The surface covered by the binder comprised the sides of two helices and the strand between them on a UspA domain-containing protein from unclassified Candidatus Tectomicrobia. The binder was a 124-residue nanobody, numbered here sequentially rather than by an antibody scheme. All structures and outcomes were model predictions, plausible but untested by experiment.

Target sequence: MFRKILVPLDGSPAAEQILQKLGEIANGDREVHLLRVANASQLPGVDPAELQVNVLREAEEYLAALEARLRAEGLRVESHVRYGHPAEEIIEHIRHWRYDLVAMTTHGRSGVSRLLMGSVTESVIRGATIPVLVVRAAGVQVPEAVPQG

Starting binder sequence: QVKLEESGGGSVQTGGSLRLTCAASGRTSSIITMGWFRQAPGKEREFVSGIRWYDGRTGYADSVKGRFTISRDNAKNTVDLQMNSLKPEDTAIYYCAASPGSKLSMKSSKYAYWGQGTQVTVSS

Structure prediction before any mutation:
């Protein structure tokens, strides 16, 4: 029985498809914890500290909107924003806090015989010390394979 | 992976002032909130003050508002707690705490990293 469920999100439509399943797996007394790992690439002429503030604020606003929607659907939800490399921060978050399940999507491609695993999802599967539920992302165009690292 | 080191504790008379500093090292890029907790003998650890790195939002326990001021130095990865008008009831071990989460919480259970603590003693 899964009482405390971690749901890492990256703002993509594919990653958000897990939210459609949350009402099926997290109703009642269960807690849903949304996690967004913000990351900023250096930009010429932009103050790195200012960029970090902006991406963290954006991540908070993104999760606040999802929290409001999920709470309106009757879910118990909290959100968490972290900063850094997505897979590393997700694994570190799991290591410090007690969760029963990590629920993530994978990327599916229309017309192919197998699913492609996102690099973050694959890394979490390898590094997580708790069960990982991976849900196939359906009906979403799959971007080109993302370079590892 | 994150180390927190407190400094600046000591003994002072009632009405005096102390400044505590918490220095963060290691994987500090993941720290978003930092704060101070304190624990007096025989009591539970309680929130004192907290600060959020990216927008500087602060929080204070009611018992310290107007007397304590928390500030940050993002370049040095330090947080200071200026404690003025100290009272004997402020006597405690003060702990620095840090969280990779963006929510400023009064609950100690929401903080992932902790320092060893520094003693503050306020004599009458």
């Amino acid at each position: 029985m899964f009482r405390k469920i971690l749901v890492p999100l990256d703002g993509s439509p594919a990653a958000e498809q897990i939210l459609q399943k949350l009402g099926e797996i997290a109703n009642g007394d269960r807690e849903v914890h949304l996690l967004r790992v913000a990351n900023a690439s250096q930009l010429p002429g932009v103050d790195p500290a200012e960029l970090q503030v902006n991406v963290l604020r954006e991540a908070e606003e993104y999760l606040a909107a999802l929290e409001a929607r999920l709470r309106a659907e009757g879910l118990r939800v909290e959100s968490h924003v972290r900063y850094g490399h997505p897979a590393e921060e997700i694994i570190e978050h799991i290591r410090h806090w007690r969760y029963d399940l990590v629920a993530m999507t994978t990327h599916g491609r229309s017309g192919v015989s197998r699913l492609l695993m996102g690099s973050v999802t694959e890394s979490v599967i390898r590094g997580a010390t708790i069960p990982v539920l991976v849900v196939r992302a359906a009906g979403v165009q799959v971007p080109e394979a993302v370079p590892q690292g | 992976q994150v180390k927190l080191e407190e400094s600046g504790g000591g003994s002072v008379q009632t009405g005096g002032s102390l400044r505590l500093t918490c220095a963060a090292s290691g994987r500090t890029s993941s720290i978003i909130t930092m704060g101070w907790f304190r624990q007096a003998p025989g009591k539970e650890r309680e929130f004192v003050s907290g600060i959020r790195w990216y927008d500087g939002r602060t929080g204070y326990a009611d018992s310290v508002k107007g007397r304590f001021t928390i500030s940050r130095d993002n370049a040095k990865n330090t947080v200071d707690l200026q404690m003025n008008s100290l009272k004997p009831e402020d006597t405690a071990i003060y702990y620095c705490a840090a969280s990779p989460g963006s929510k400023l919480s009064m609950k100690s259970s929401k903080y992932a990293y902790w320092g060893q603590g520094t003693q503050v003693t306020v004599s009458s």

## Candidate 1: Y54W and A112L

The binder's Y54 (CDR2) and A112 (CDR3) were mutated together. Neither had assignable contacts, because the starting design could not be placed reliably on the target.

Bearing both mutations, the binder was predicted to bind more strongly, and it became the parent. W54 lay against the target's helical V53, L56, R57 and E60, while L112 met target H96 and W97. Added nonpolar surface may have settled the pose, but this candidate could not separate the two contributions.

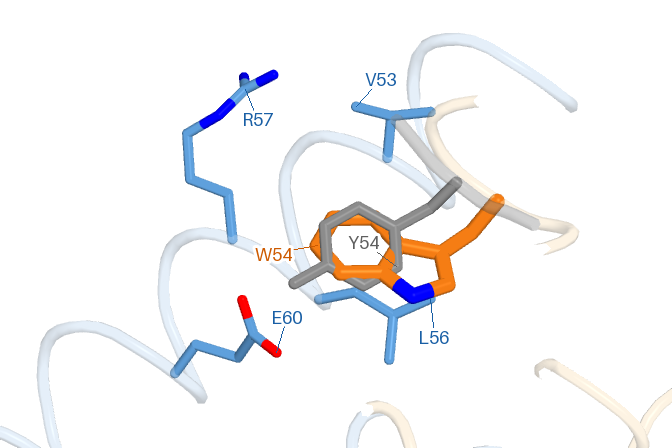
Y54W beside target V53, L56, R57 and E60, with the old side chain gray, the new one orange and target residues blue. The close-ups each come from a single predicted structure, whose polar contacts are dashed; a bond that most other predictions lack is treated as absent in the text.

## Candidate 2: P100L

In the parent, CDR3 residue P100 rested against target R82.

According to the prediction, P100L made the binder worse at holding the target. Leucine still touched R82, and binder S30 gained a hydrogen bond to target E89. However, binder S102 and K103 lost hydrogen bonds to the target backbone at V81 and S79, respectively. Proline's rigidity may have kept the loop aligned with this strand.

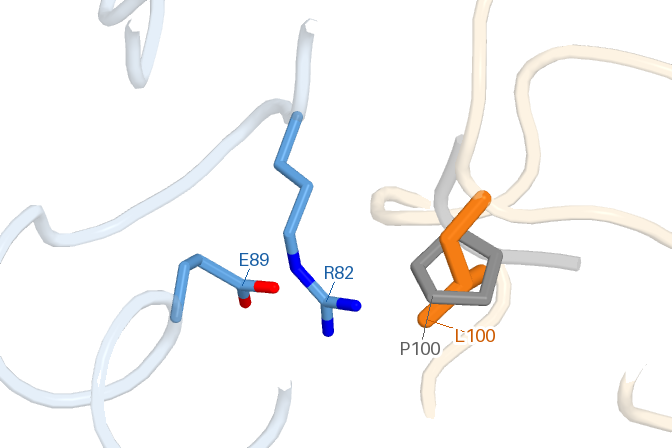
P100L with target R82 and E89.

## Candidate 3: I32L

The binder's I32, in CDR1, contacted target L56.

I32L gave a large predicted improvement and was carried forward. Leucine retained L56 and also reached target R82 and Y83. Elsewhere, binder S102 settled against target E60, and binder K110 formed a salt bridge with target E78. Moving the side-chain branch one carbon outward probably gave a closer fit between helix and strand.

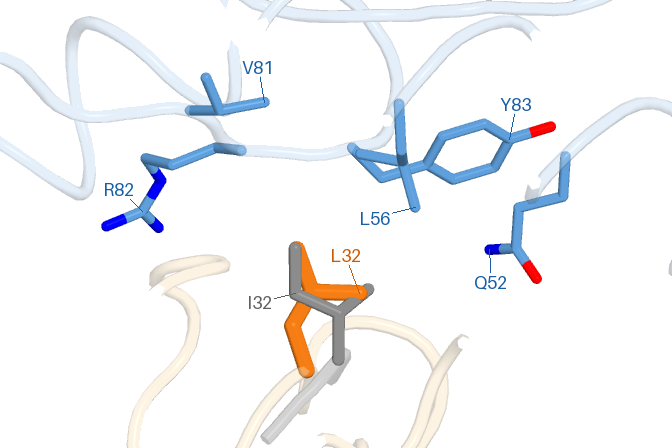
I32L with target Q52, L56, V81, R82 and Y83.

## Candidate 4: S102T

In CDR3, S102 touched target E60 and V81, hydrogen-bonding to E60 and pairing backbone to backbone with V81.

Following S102T, the modelled complex showed essentially unchanged binding, and the parent was kept. Threonine preserved these interactions and added contact with target L56. The site apparently had room for a methyl group but gained little from it.

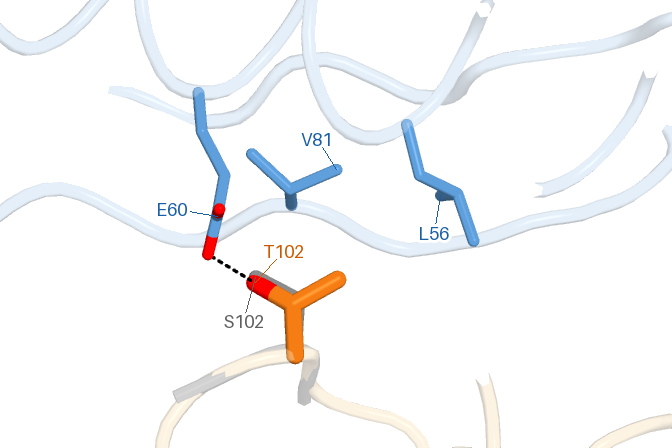
S102T with target L56, E60 and V81.

## Candidate 5: S102R

The same serine, bonded to target E60 and V81, was replaced with arginine.

The binder with S102R was predicted to underperform the parent by a wide margin, and no reliable pose emerged. Although arginine could in principle pair with E60, it was probably too bulky for a position held so close to the target strand.

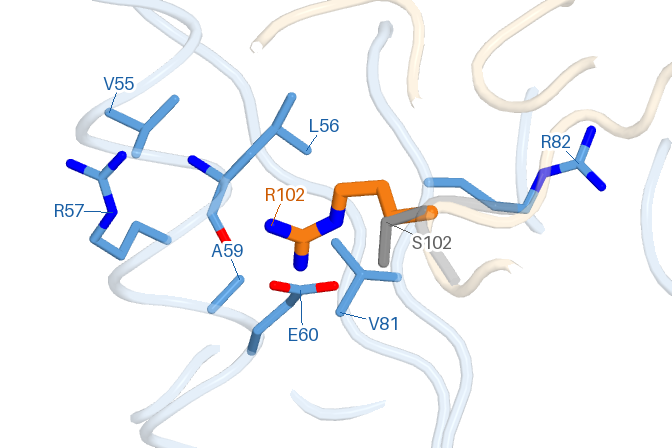
S102R laid onto the parent's pose, with target V55, L56, R57, A59, E60, V81 and R82.

## Candidate 6: W54F

The parent's W54 covered target V53, L56, R57 and E60.

Against the target, the W54F form was computed to perform on a par with the parent, which was retained. Phenylalanine covered only V53 and L56, while binder D55 gained a salt bridge to target R57. Either the aliphatic pair was the important part of the patch, or the salt bridge offset the lost contact.

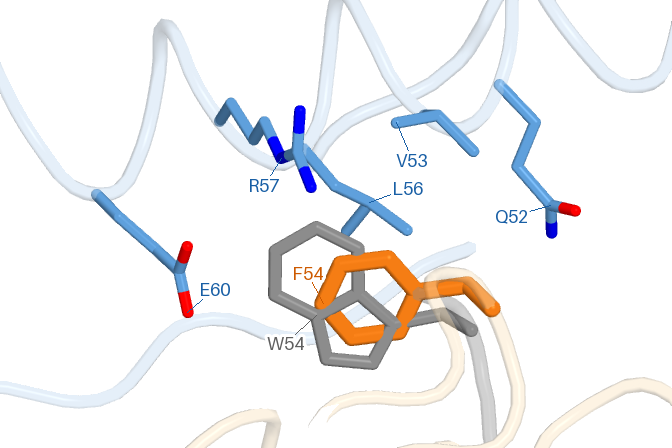
W54F with target Q52, V53, L56, R57 and E60.

## Candidate 7: G101L

CDR3 residue G101 only grazed target V81.

With the G101L mutation, the binder was expected to bind more strongly, and it became the new parent. Leucine lay against target R82 and W97. Binder P100 now reached W97 too, and the backbone of binder S109 hydrogen-bonded to it. The new side chain likely filled vacant space between the arginine's aliphatic stem and the indole ring.

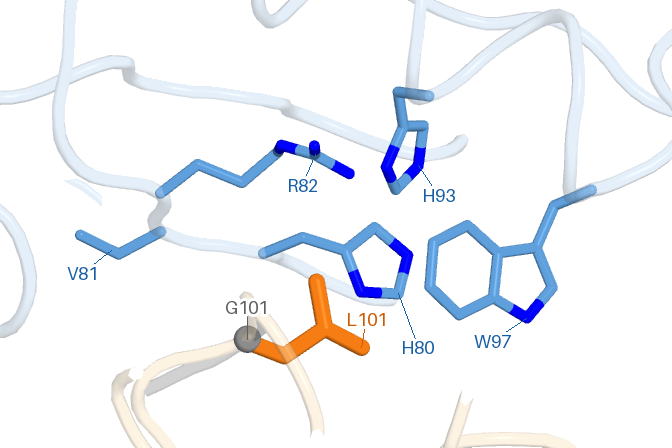
G101L with target H80, V81, R82, H93 and W97.

## Candidate 8: L101R

The binder's L101, in contact with target R82 and W97, was changed to arginine.

In the model, L101R weakened the binder's hold on the target. Arginine kept W97 and formed a salt bridge with target E78 and a hydrogen bond with target H80. It gave up R82, however, and binder K103 lost its bond to the target's S79 backbone. The polar gains apparently did not replace leucine's nonpolar fit.

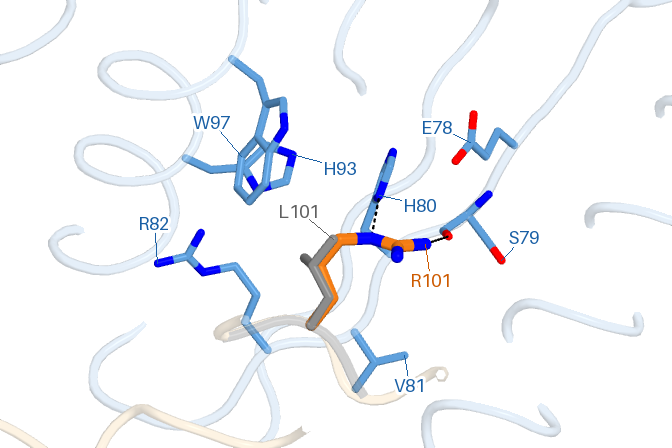
L101R with target E78, S79, H80, V81, R82, H93 and W97.

## Candidate 9: S29Y and P100H

Binder S29 (CDR1) had no persistent target contact, whereas P100 touched target R82 and W97.

Together, S29Y and P100H were a predicted setback. Tyrosine only brushed target Q52, Y83, G84, E88 and E89, and histidine retained just R82. Binder L101 lost both R82 and W97, and binder S109 lost its bond to W97. This suggested that CDR3 was again disturbed without proline, although S29Y may have contributed.

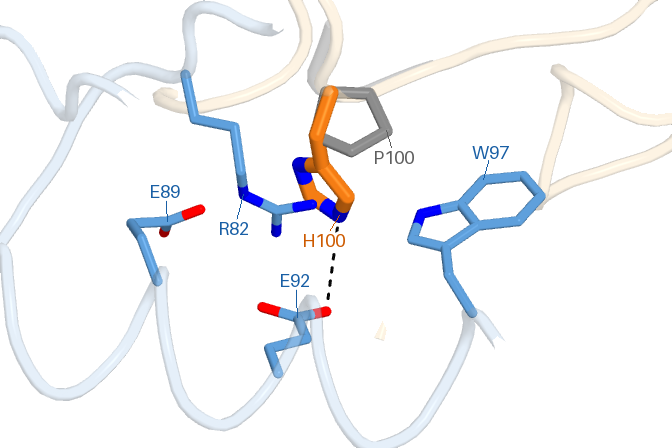
P100H with target R82, E89, E92 and W97.

## Candidate 10: L112M

The parent's L112 sat against target H96 and W97.

After L112M, predicted binding was about the same, and leucine was kept. Methionine maintained both contacts and extended to target E92. Its longer reach seemed to add little.

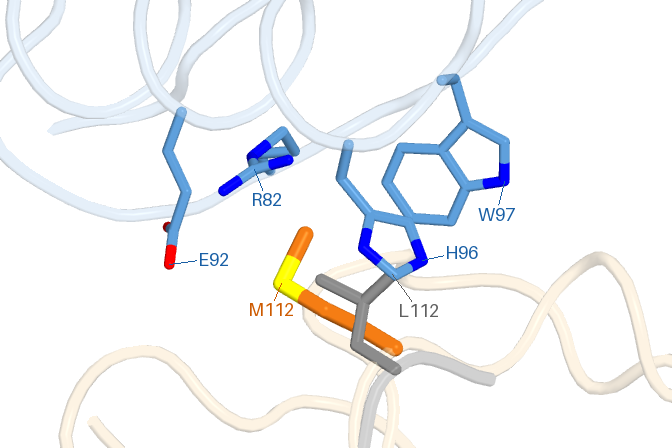
L112M with target R82, E92, H96 and W97.

## Candidate 11: S102A

This mutation removed the hydroxyl through which binder S102 bonded to target E60, beside its backbone pairing with target V81.

The binder with S102A matched the parent in the prediction and was not adopted. Alanine kept the V81 contact and backbone bond but lost E60, and binder K103 lost its hydrogen bonds to target S79. Those interactions thus appeared dispensable. Across serine, threonine, alanine and arginine, small size seemed to matter more than a hydroxyl.

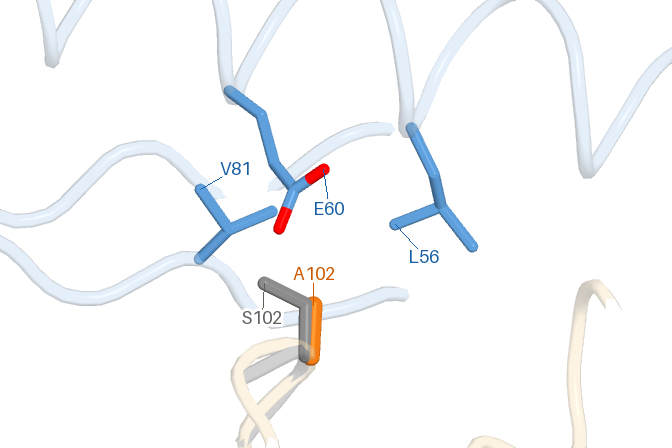
S102A with target L56, E60 and V81.

## Candidate 12: L112A and Y113V

In CDR3, L112 contacted target H96 and W97, while Y113 had no lasting target contact.

The form carrying L112A and Y113V was computed to perform about as well as the parent, which stayed in place. Alanine still touched both residues, valine remained unengaged, and binder W54 lost contact with target R57. Bulk at position 112 therefore seemed unnecessary here, hinting that Y54W mattered more in the first candidate, though no variant isolated it.

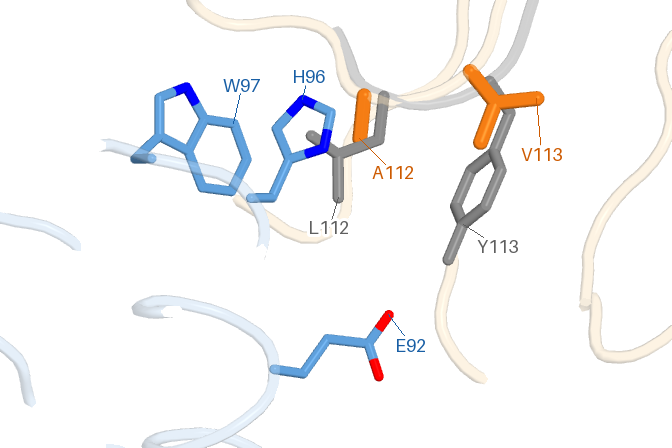
L112A and Y113V with target E92, H96 and W97.

## Candidate 13: L101D

Aspartate replaced the binder's L101, which had rested against target R82 and W97.

Bearing L101D, the binder was predicted to bind less strongly. Aspartate touched and hydrogen-bonded to target H80 instead of pairing with R82. Binder K103 gained a salt bridge with target E67, but binder P100 and S109 both lost W97. Since either charge fared worse than leucine, nonpolar contact was probably what this site rewarded.

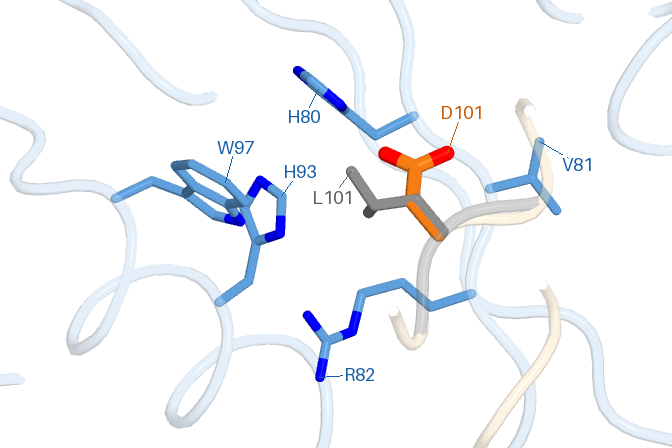
L101D with target H80, V81, R82, H93 and W97.

## Candidate 14: S29L

The binder's S29, which did not consistently touch the target, was mutated alone.

By the prediction, S29L made the binder no better or worse at holding the target, and serine was kept. Leucine likewise found no stable partner, presumably because the position lay outside the interface.

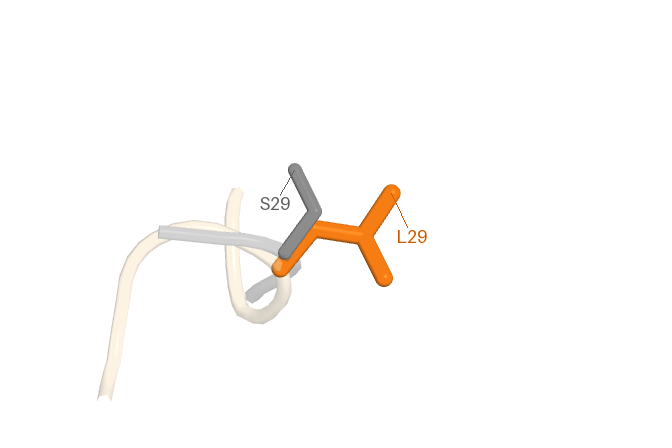
S29L, with no target residue close enough to be drawn.

## Candidate 15: R52T

The binder's R52, in CDR2, formed a salt bridge with target E60.

R52T was a neutral change in the model and was not carried forward. Threonine made no lasting contact, but the binder's own R57 took over the salt bridge to E60, which may have masked the loss.

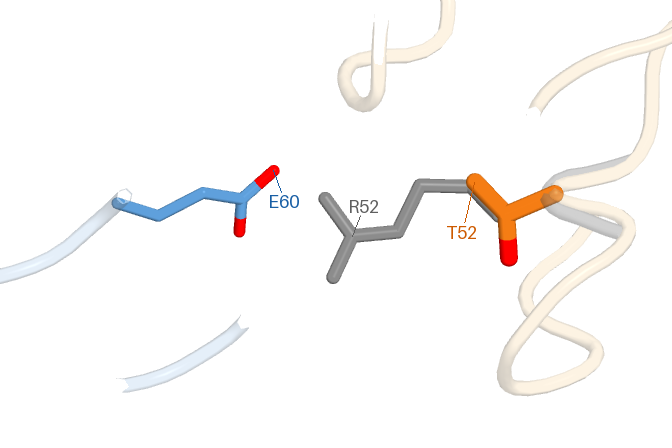
R52T with target E60.

## The final design

Candidate 7 was the best overall. Carrying I32L, Y54W, G101L and A112L, it had a confidently modelled interface and was predicted to bind far better than the starting design.

Final binder sequence: QVKLEESGGGSVQTGGSLRLTCAASGRTSSILTMGWFRQAPGKEREFVSGIRWWDGRTGYADSVKGRFTISRDNAKNTVDLQMNSLKPEDTAIYYCAASPLSKLSMKSSKYLYWGQGTQVTVSS

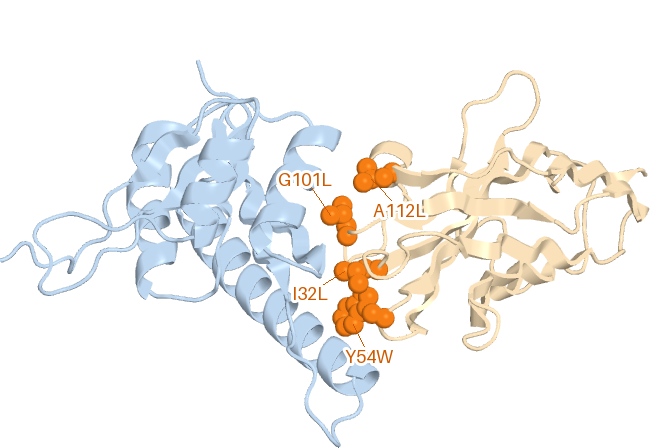
The final complex, with the target pale blue, the binder pale orange and side chains that differ from the start as orange spheres.

## What the predictions favored

The predictions favored well-fitted nonpolar side chains around a CDR3 paired with the target strand. Leucine was preferred at binder position 32, against target L56, R82 and Y83, and at 101, against target R82 and W97. Position 54 accepted tryptophan or phenylalanine over target V53 and L56. Proline suited position 100, and a small residue suited 102, whose backbone bonded to target V81.

Position 112 tolerated varied nonpolar residues beside target H96 and W97. Binder R52 appeared replaceable when another arginine could reach target E60, while the salt bridge from binder K110 to target E78 was never tested directly. The changes to avoid were replacing P100, placing a charge at 101 and, above all, putting a residue as large as arginine at 102.